Interviewer: How does a binder grip a site where charged side chains and exposed backbone surround a few greasy groups? That is the problem on this 5-carboxymethyl-2-hydroxymuconate isomerase from Endozoicomonas.

The target sequence is: MPHCIIEYSADIEQKYSIKELVSGIHQGALESGLFRAEDIKSRAFPCEYFQTAAPDQSFVHVTVRIMKGRTPAQKKGLSQKVLSAAEQIIPDVNILTVEILDIDTDSYSKRVVRKQCE

The starting minibinder, 92 residues long, is: GHHHDEDDEELPNVFFNGPLGKRAEEIAKITDKAEFEKALAALEKDAEAAAKELAKKYKGEDEAEALAEFRRMFKNYYKVLFADQFKRFAKQ

Folding the sequences together gives this model.
């Protein structure tokens, strides 16, 4: 943890680099100070079929899934930091939202394979 | 059993969930500039000491890398937590 999951209206690819969006949001999570760098995983998914309140109204929704134990203030600071990072990259996207979700920590499983440095 | 996974990737949270975390949240409520700056300086000194202690579980270059990461973590966390005060006091 954390996992940064980016869902975006596919039309934004015409104007913005999704690679840069993923990198910027990843950096926003890193700059929150709440996580070790090695623990952050970020990815994006296009919404090819979507509907909003108006034709061609674009959106990006970011879900950050985290372990339990963060305070409400820490979660709000995280969501604001991630939002700010995304805004720098996609200033013209109509709707940008960030959601912080606690996972069920007791059922979370992880395996890491690390190469030994020489 | 009192075995907790202190190696859980998300929770060596000395800066966030312990006495330092509680102090940081109380400091976030300070409205007087001089009081805030004095409290923040003391907090950063103690956070630095905690980061050094936490890094001791690593060896060699790994200790130095861990210390740099723990410094980044608490400094960035305080930048976010105290953002409103930094804005307010820059205008005074």
């Amino acid at each position: 943890m954390p996992h940064c999951i980016i869902e975006y209206s596919a039309d934004i690819e015409q104007k913005y680099s999704i690679k840069e969006l993923v990198s910027g949001i990843h950096q926003g999570a890193l700059e929150s100070g709440l996580f070790r760098a090695e623990d952050i995983k970020s990815r994006a998914f296009p919404c090819e079929y979507f509907q909003t309140a108006a034709p061609d109204q674009s959106f990006v929704h970011v879900t950050v899934r985290i372990m339990k134990g963060r305070t409400p203030a820490q979660k709000k600071g995280l969501s604001q930091k991630v939002l700010s990072a995304a805004e720098q990259i996609i200033p013209d996207v109509n709707i940008l939202t960030v959601e912080i979700l606690d996972i069920d920590t007791d059922s979370y499983s992880k395996r890491v394979v690390r190469k030994q440095c020489e | 059993g009192h075995h907790h996974d202190e190696d859980d990737e998300e929770l060596p949270n000395v800066f966030f969930n312990g006495p330092l975390g509680k102090r940081a949240e109380e400091i976030a409520k300070i409205t007087d500039k001089a009081e805030f700056e004095k409290a923040l300086a003391a907090l950063e000194k103690d956070a630095e000491a905690a980061a050094k202690e936490l890094a001791k579980k690593y060896k060699g270059e790994d200790e130095a890398e861990a210390l740099a990461e723990f410094r980044r973590m608490f400094k960035n966390y305080y930048k976010v937590l105290f953002a409103d005060q930094f804005k307010r006091f820059a205008k005074q």

Designer: Every structure and outcome here is computed by a model, not measured. At the start, binder F16 and Y77 meet target L34, while binder M73 lies against target G33, F35 and R36. Nearby, binder E69 forms a salt bridge with target R36.

Interviewer: Take P12→I, in the binder's first helix. The proline has no steady target contact.

Designer: This design ranks higher and becomes the best design so far. I12 rests against target R70, and the pose shifts, costing binder E9 its salt bridge to target K110. Isoleucine probably offers useful nonpolar surface to the arginine's long stem, though removing proline may also help the helix.

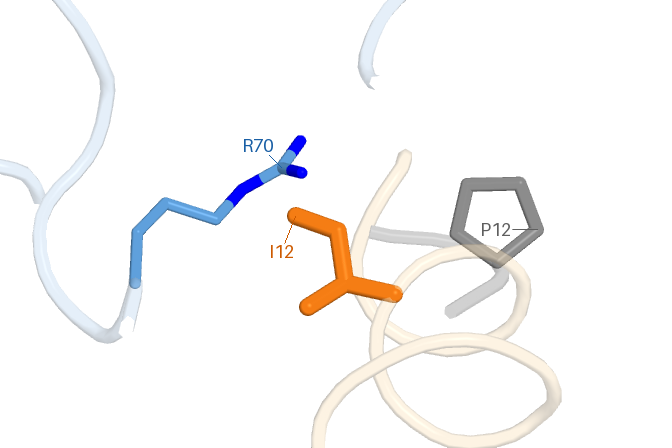
P12→I beside target R70, with the old side chain gray, the new one orange and target residues blue. These views use one predicted model apiece and draw its polar contacts as dashes; the description keeps to bonds found in a majority of the models.

Interviewer: What about N17→Q in the same helix? The asparagine hydrogen-bonds to the backbone of target G69.

Designer: It ranks about the same and is not kept. The longer glutamine gives up that bond and only grazes G69, while binder I12 gains contact there. The changes may offset each other.

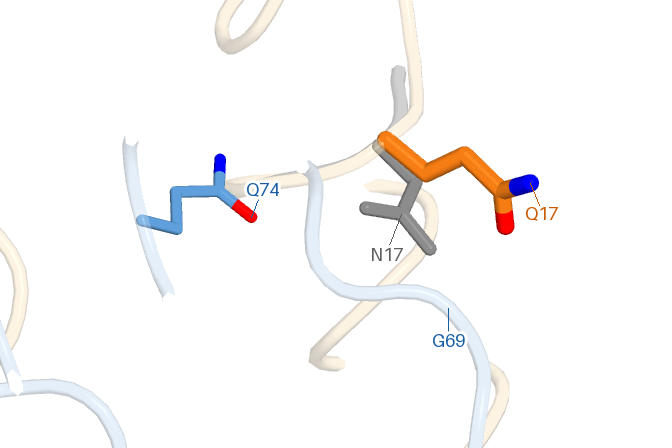
N17→Q with target G69 and Q74.

Interviewer: And L11→F + N17→Q? The leucine, also in the first helix, leans on target R36, and N17 has its bond to G69.

Designer: The pair scores above the best design so far, and both mutations carry forward. F11 still meets R36, Q17 and I12 settle against target G69, and binder F16 adds packing with target Q74. Since N17→Q alone is neutral, the phenylalanine is the likelier contributor, perhaps because an aromatic face suits arginine. It may still depend on Q17.

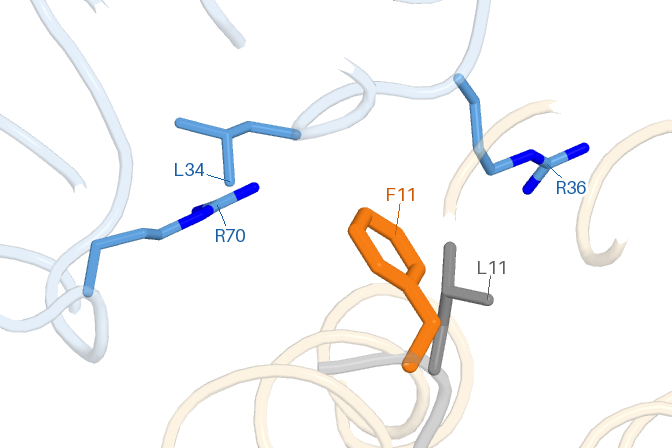
L11→F with target L34, R36 and R70.

Interviewer: In the fourth helix, M73 lies across target G33, F35 and R36. What does M73→H do?

Designer: It is predicted to bind far worse. Histidine hydrogen-bonds to the backbone of target L34 but loses the methionine's packing. The pose moves, F11 leaves R36, and binder E69 and R72 lose their bonds to the backbone of target A37 and L30. A flexible, nonpolar chain seems to fit this loop better than a rigid, polar ring.

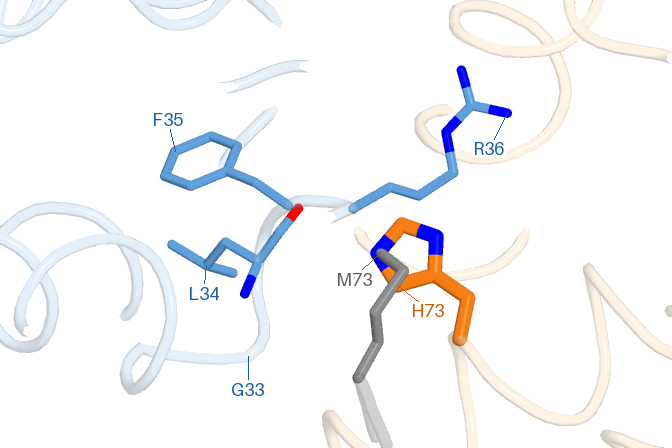
M73→H with target G33, L34, F35 and R36.

Interviewer: Further along that helix, V80 touches target K81. How does V80→N fare?

Designer: It is computed to be favorable and joins the best design so far. N80 keeps that contact and adds hydrogen bonds to K81 and to the backbone of target E31 and S32. An amide can both donate and accept, so it plausibly satisfies polar groups that valine cannot.

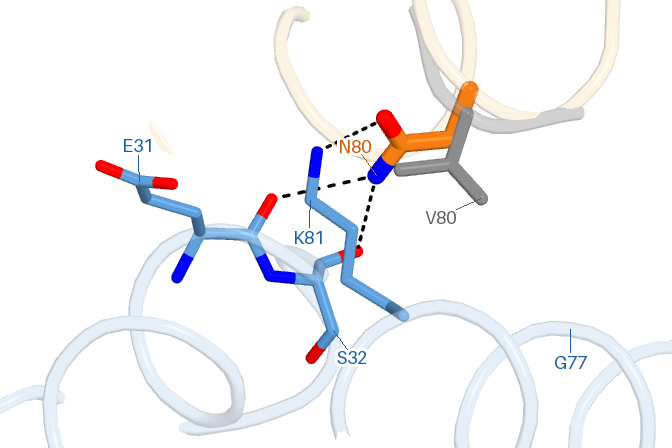
V80→N with target E31, S32, G77 and K81.

Interviewer: Then N80→T, replacing the amide that bonds to E31, S32 and K81?

Designer: That scores below the asparagine version, so N80 stays. Threonine only brushes E31 and K81, and the hydrogen bonds disappear. Polarity alone appears insufficient, as the short, branched side chain probably cannot span those partners.

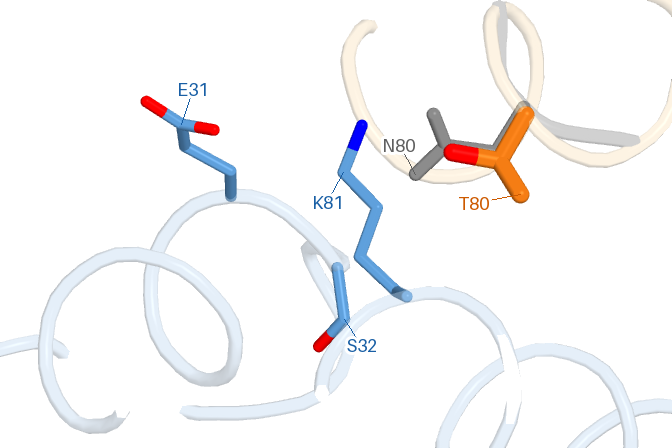
N80→T with target E31, S32 and K81.

Interviewer: F74, also in the fourth helix, has no lasting contact with the target. What about F74→L?

Designer: The ranking is essentially unchanged, and F74 remains. Leucine makes no steady contact either. Binder Y77 picks up target G33, without evident benefit.

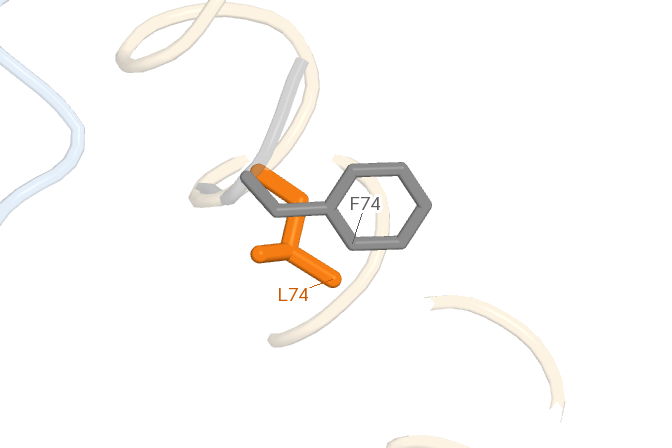
F74→L, with no target residue close enough to draw.

Interviewer: Consider F11→M + F16→W. F11 rests on target R36, while F16 touches L34 and Q74 and bonds to Q74 through its own backbone.

Designer: This design ranks lower and is dropped. M11 still contacts R36. W16 keeps the backbone bond and lies against target G33, L34 and R70, but no longer packs with Q74, and binder Y77 loses its hydrogen bond to Q74. The larger ring may disturb that arrangement, or losing the ring at 11 may matter. This design cannot separate them.

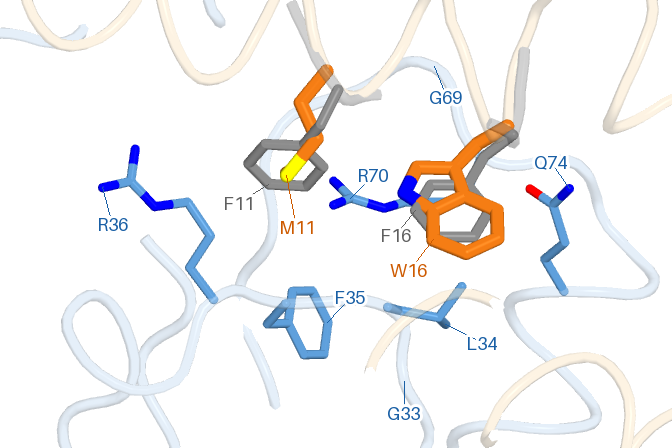
F11→M + F16→W with target G33, L34, F35, R36, G69, R70 and Q74.

Interviewer: In the second helix, G21 just grazes target Q74. What happens with G21→Y?

Designer: The mutation is computed to be unfavorable and is left out. Tyrosine packs against target T71, while binder E25 loses both its hydrogen bond and its packing there. The bulky ring probably displaces a better partner for the threonine.

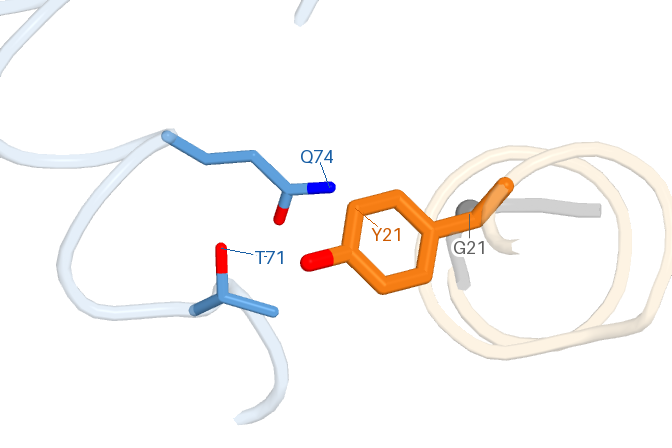
G21→Y with target T71 and Q74.

Interviewer: Back in the first helix, E9 now rests against target M67. And E9→Q?

Designer: It scores level with the best design so far and is not adopted. Q9 leaves M67 and only skims target K68 and T105. Neither the charge nor that contact seems to count for much.

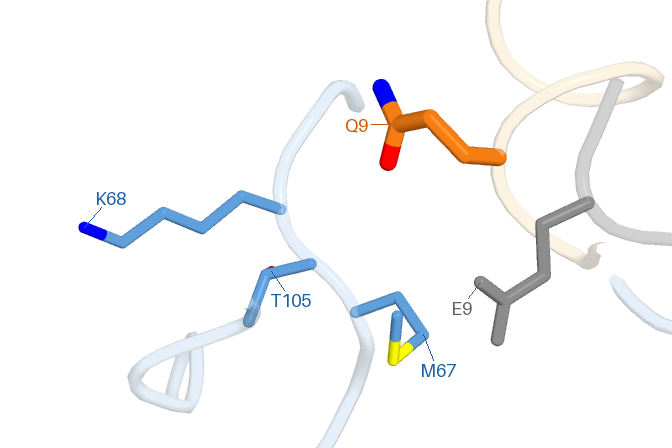
E9→Q with target M67, K68 and T105.

Interviewer: E61→K reverses a charge in the fourth helix, where the glutamate has no steady target partner.

Designer: Predicted binding is about the same, so E61 stays. Lysine finds no partner either, which likely explains the indifference.

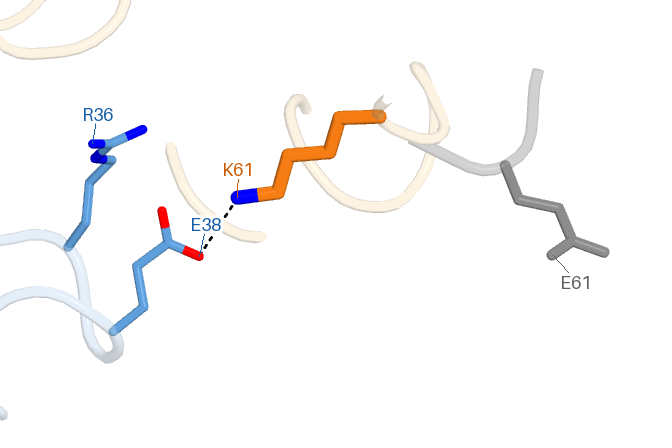
E61→K with target R36 and E38, the old binder laid onto the new pose.

Interviewer: A83, later in that helix, also lacks a steady contact. What about A83→G?

Designer: It ranks neither higher nor lower, and alanine is retained. Glycine makes no lasting contact, and its usual cost to helix stability does not show in this outcome.

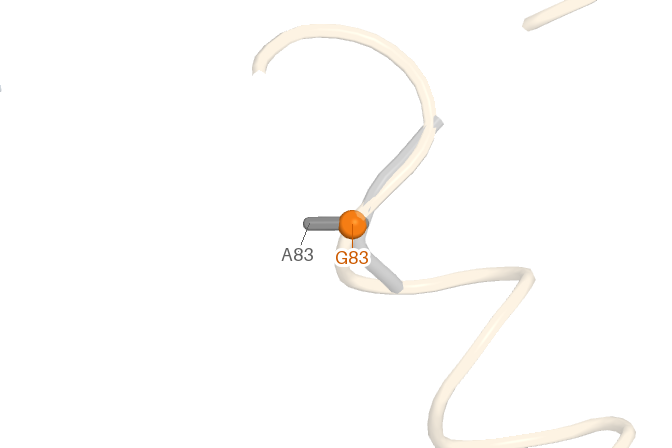
A83→G, with no target residue near enough to be shown.

Interviewer: F11→E puts an acid in place of the ring that rests on target R36. What comes of that?

Designer: It is predicted to bind worse, so F11 stays. Despite its opposite charge, E11 forms no steady contact with R36 or any other target residue. The pose shifts and I12 loses target G69 and R70. Binder E9 regains its salt bridge with target K110 but also nears the like charge of D39. I infer that position 11 serves R36 through packing, which a hydrated carboxylate does poorly.

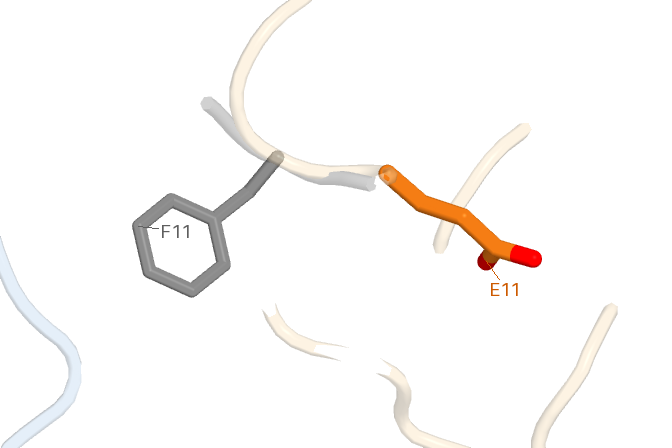
F11→E with the old binder laid onto the new pose and no target residue close enough to draw.

Interviewer: What about E9→Q + E61→K together? E9 touches target M67, and E61 has no steady contact.

Designer: Together they score about even with the best design so far, and neither is kept. Q9 merely brushes target K68, and K61 remains unpartnered. Binder D8 gains a salt bridge with K110 while approaching the negative D39, and E69 loses packing with R36, to no clear net effect.

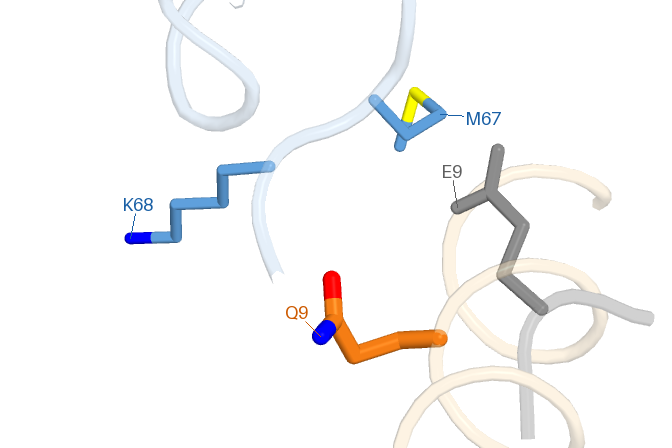
E9→Q with target M67 and K68.

Interviewer: Now F16→H + M73→Q. F16 meets target L34 and Q74, and M73 covers G33, F35 and R36.

Designer: That design ranks far lower and is discarded. The model cannot place the binder reliably, so there are no new contacts to interpret. Making both residues polar plausibly removes the nonpolar cover for this loop. That fits the M73→H result, though neither mutation here is isolated.

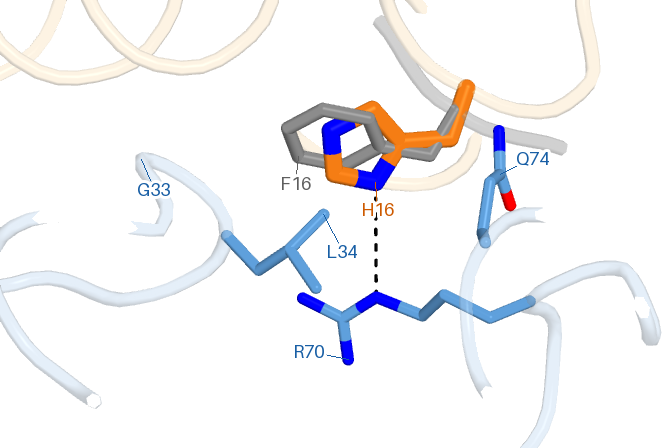
F16→H with target G33, L34, R70 and Q74.

Interviewer: And I12→H + N80→Y? I12 lies against target G69 and R70, while N80 bonds to E31, S32 and K81.

Designer: It scores far below the best design so far and is not carried forward. H12 keeps the same neighbors. Y80 touches S32 and K81 and still hydrogen-bonds to K81, but the backbone bonds to E31 and S32 vanish. Elsewhere, F11 leaves R36 and F16 loses its backbone bond to Q74. Tyrosine may be too long for the amide's role, but the histidine could contribute too.

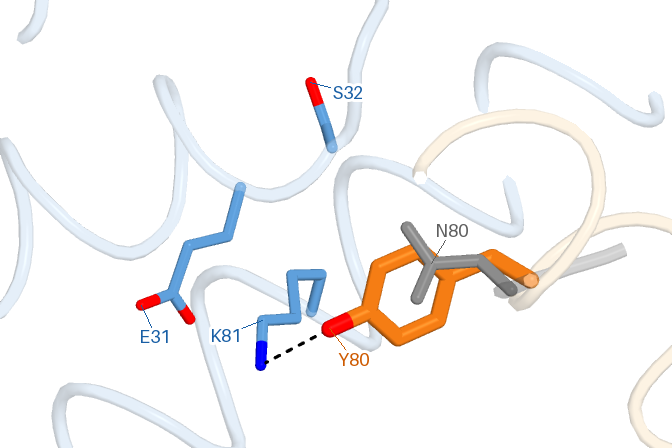
N80→Y with target E31, S32 and K81.

Interviewer: Which design comes out best overall?

Designer: The one carrying L11→F + P12→I + N17→Q + V80→N. It ranks far higher than the start, with a confidently predicted interface.

Its sequence is: GHHHDEDDEEFINVFFQGPLGKRAEEIAKITDKAEFEKALAALEKDAEAAAKELAKKYKGEDEAEALAEFRRMFKNYYKNLFADQFKRFAKQ

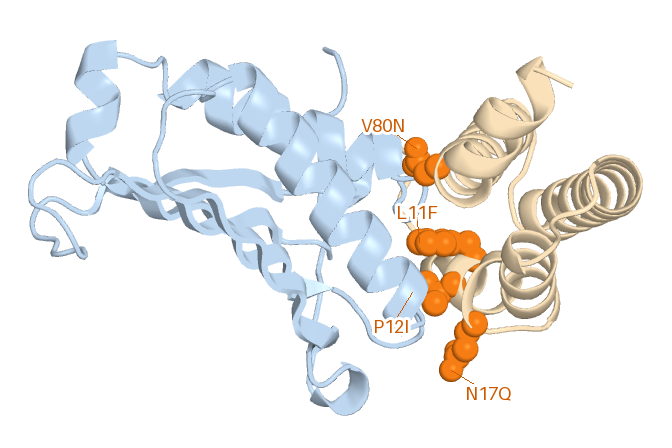
The whole final complex, with the target pale blue, the binder pale orange and the side chains that differ from the start as orange spheres.

Interviewer: So what does this target want from a binder?

Designer: The predictions favor nonpolar packing over the target loop from G33 to R36, with flexible M73 across it and aromatic F16 and Y77 against L34 and Q74. They also favor hydrophobic partners for the target's arginines: phenylalanine at binder position 11 for R36, and isoleucine at 12 for R70 and G69.

Around that packing, they favor polar groups of the right reach, especially asparagine at 80 for target K81 and the backbone of E31 and S32. Binder E69 pairs with R36, R72 bonds to the backbone of L30 and F35, and E25 meets T71, although none of these is tested by mutation. The single changes at binder positions 9, 17, 61, 74 and 83 make little difference.

The predictions disfavor histidine at 73, glutamate at 11, threonine at 80 and a bulky ring at 21. Changing F16, or putting histidine at 12 or tyrosine at 80, also looks risky, though that evidence comes only from paired mutations.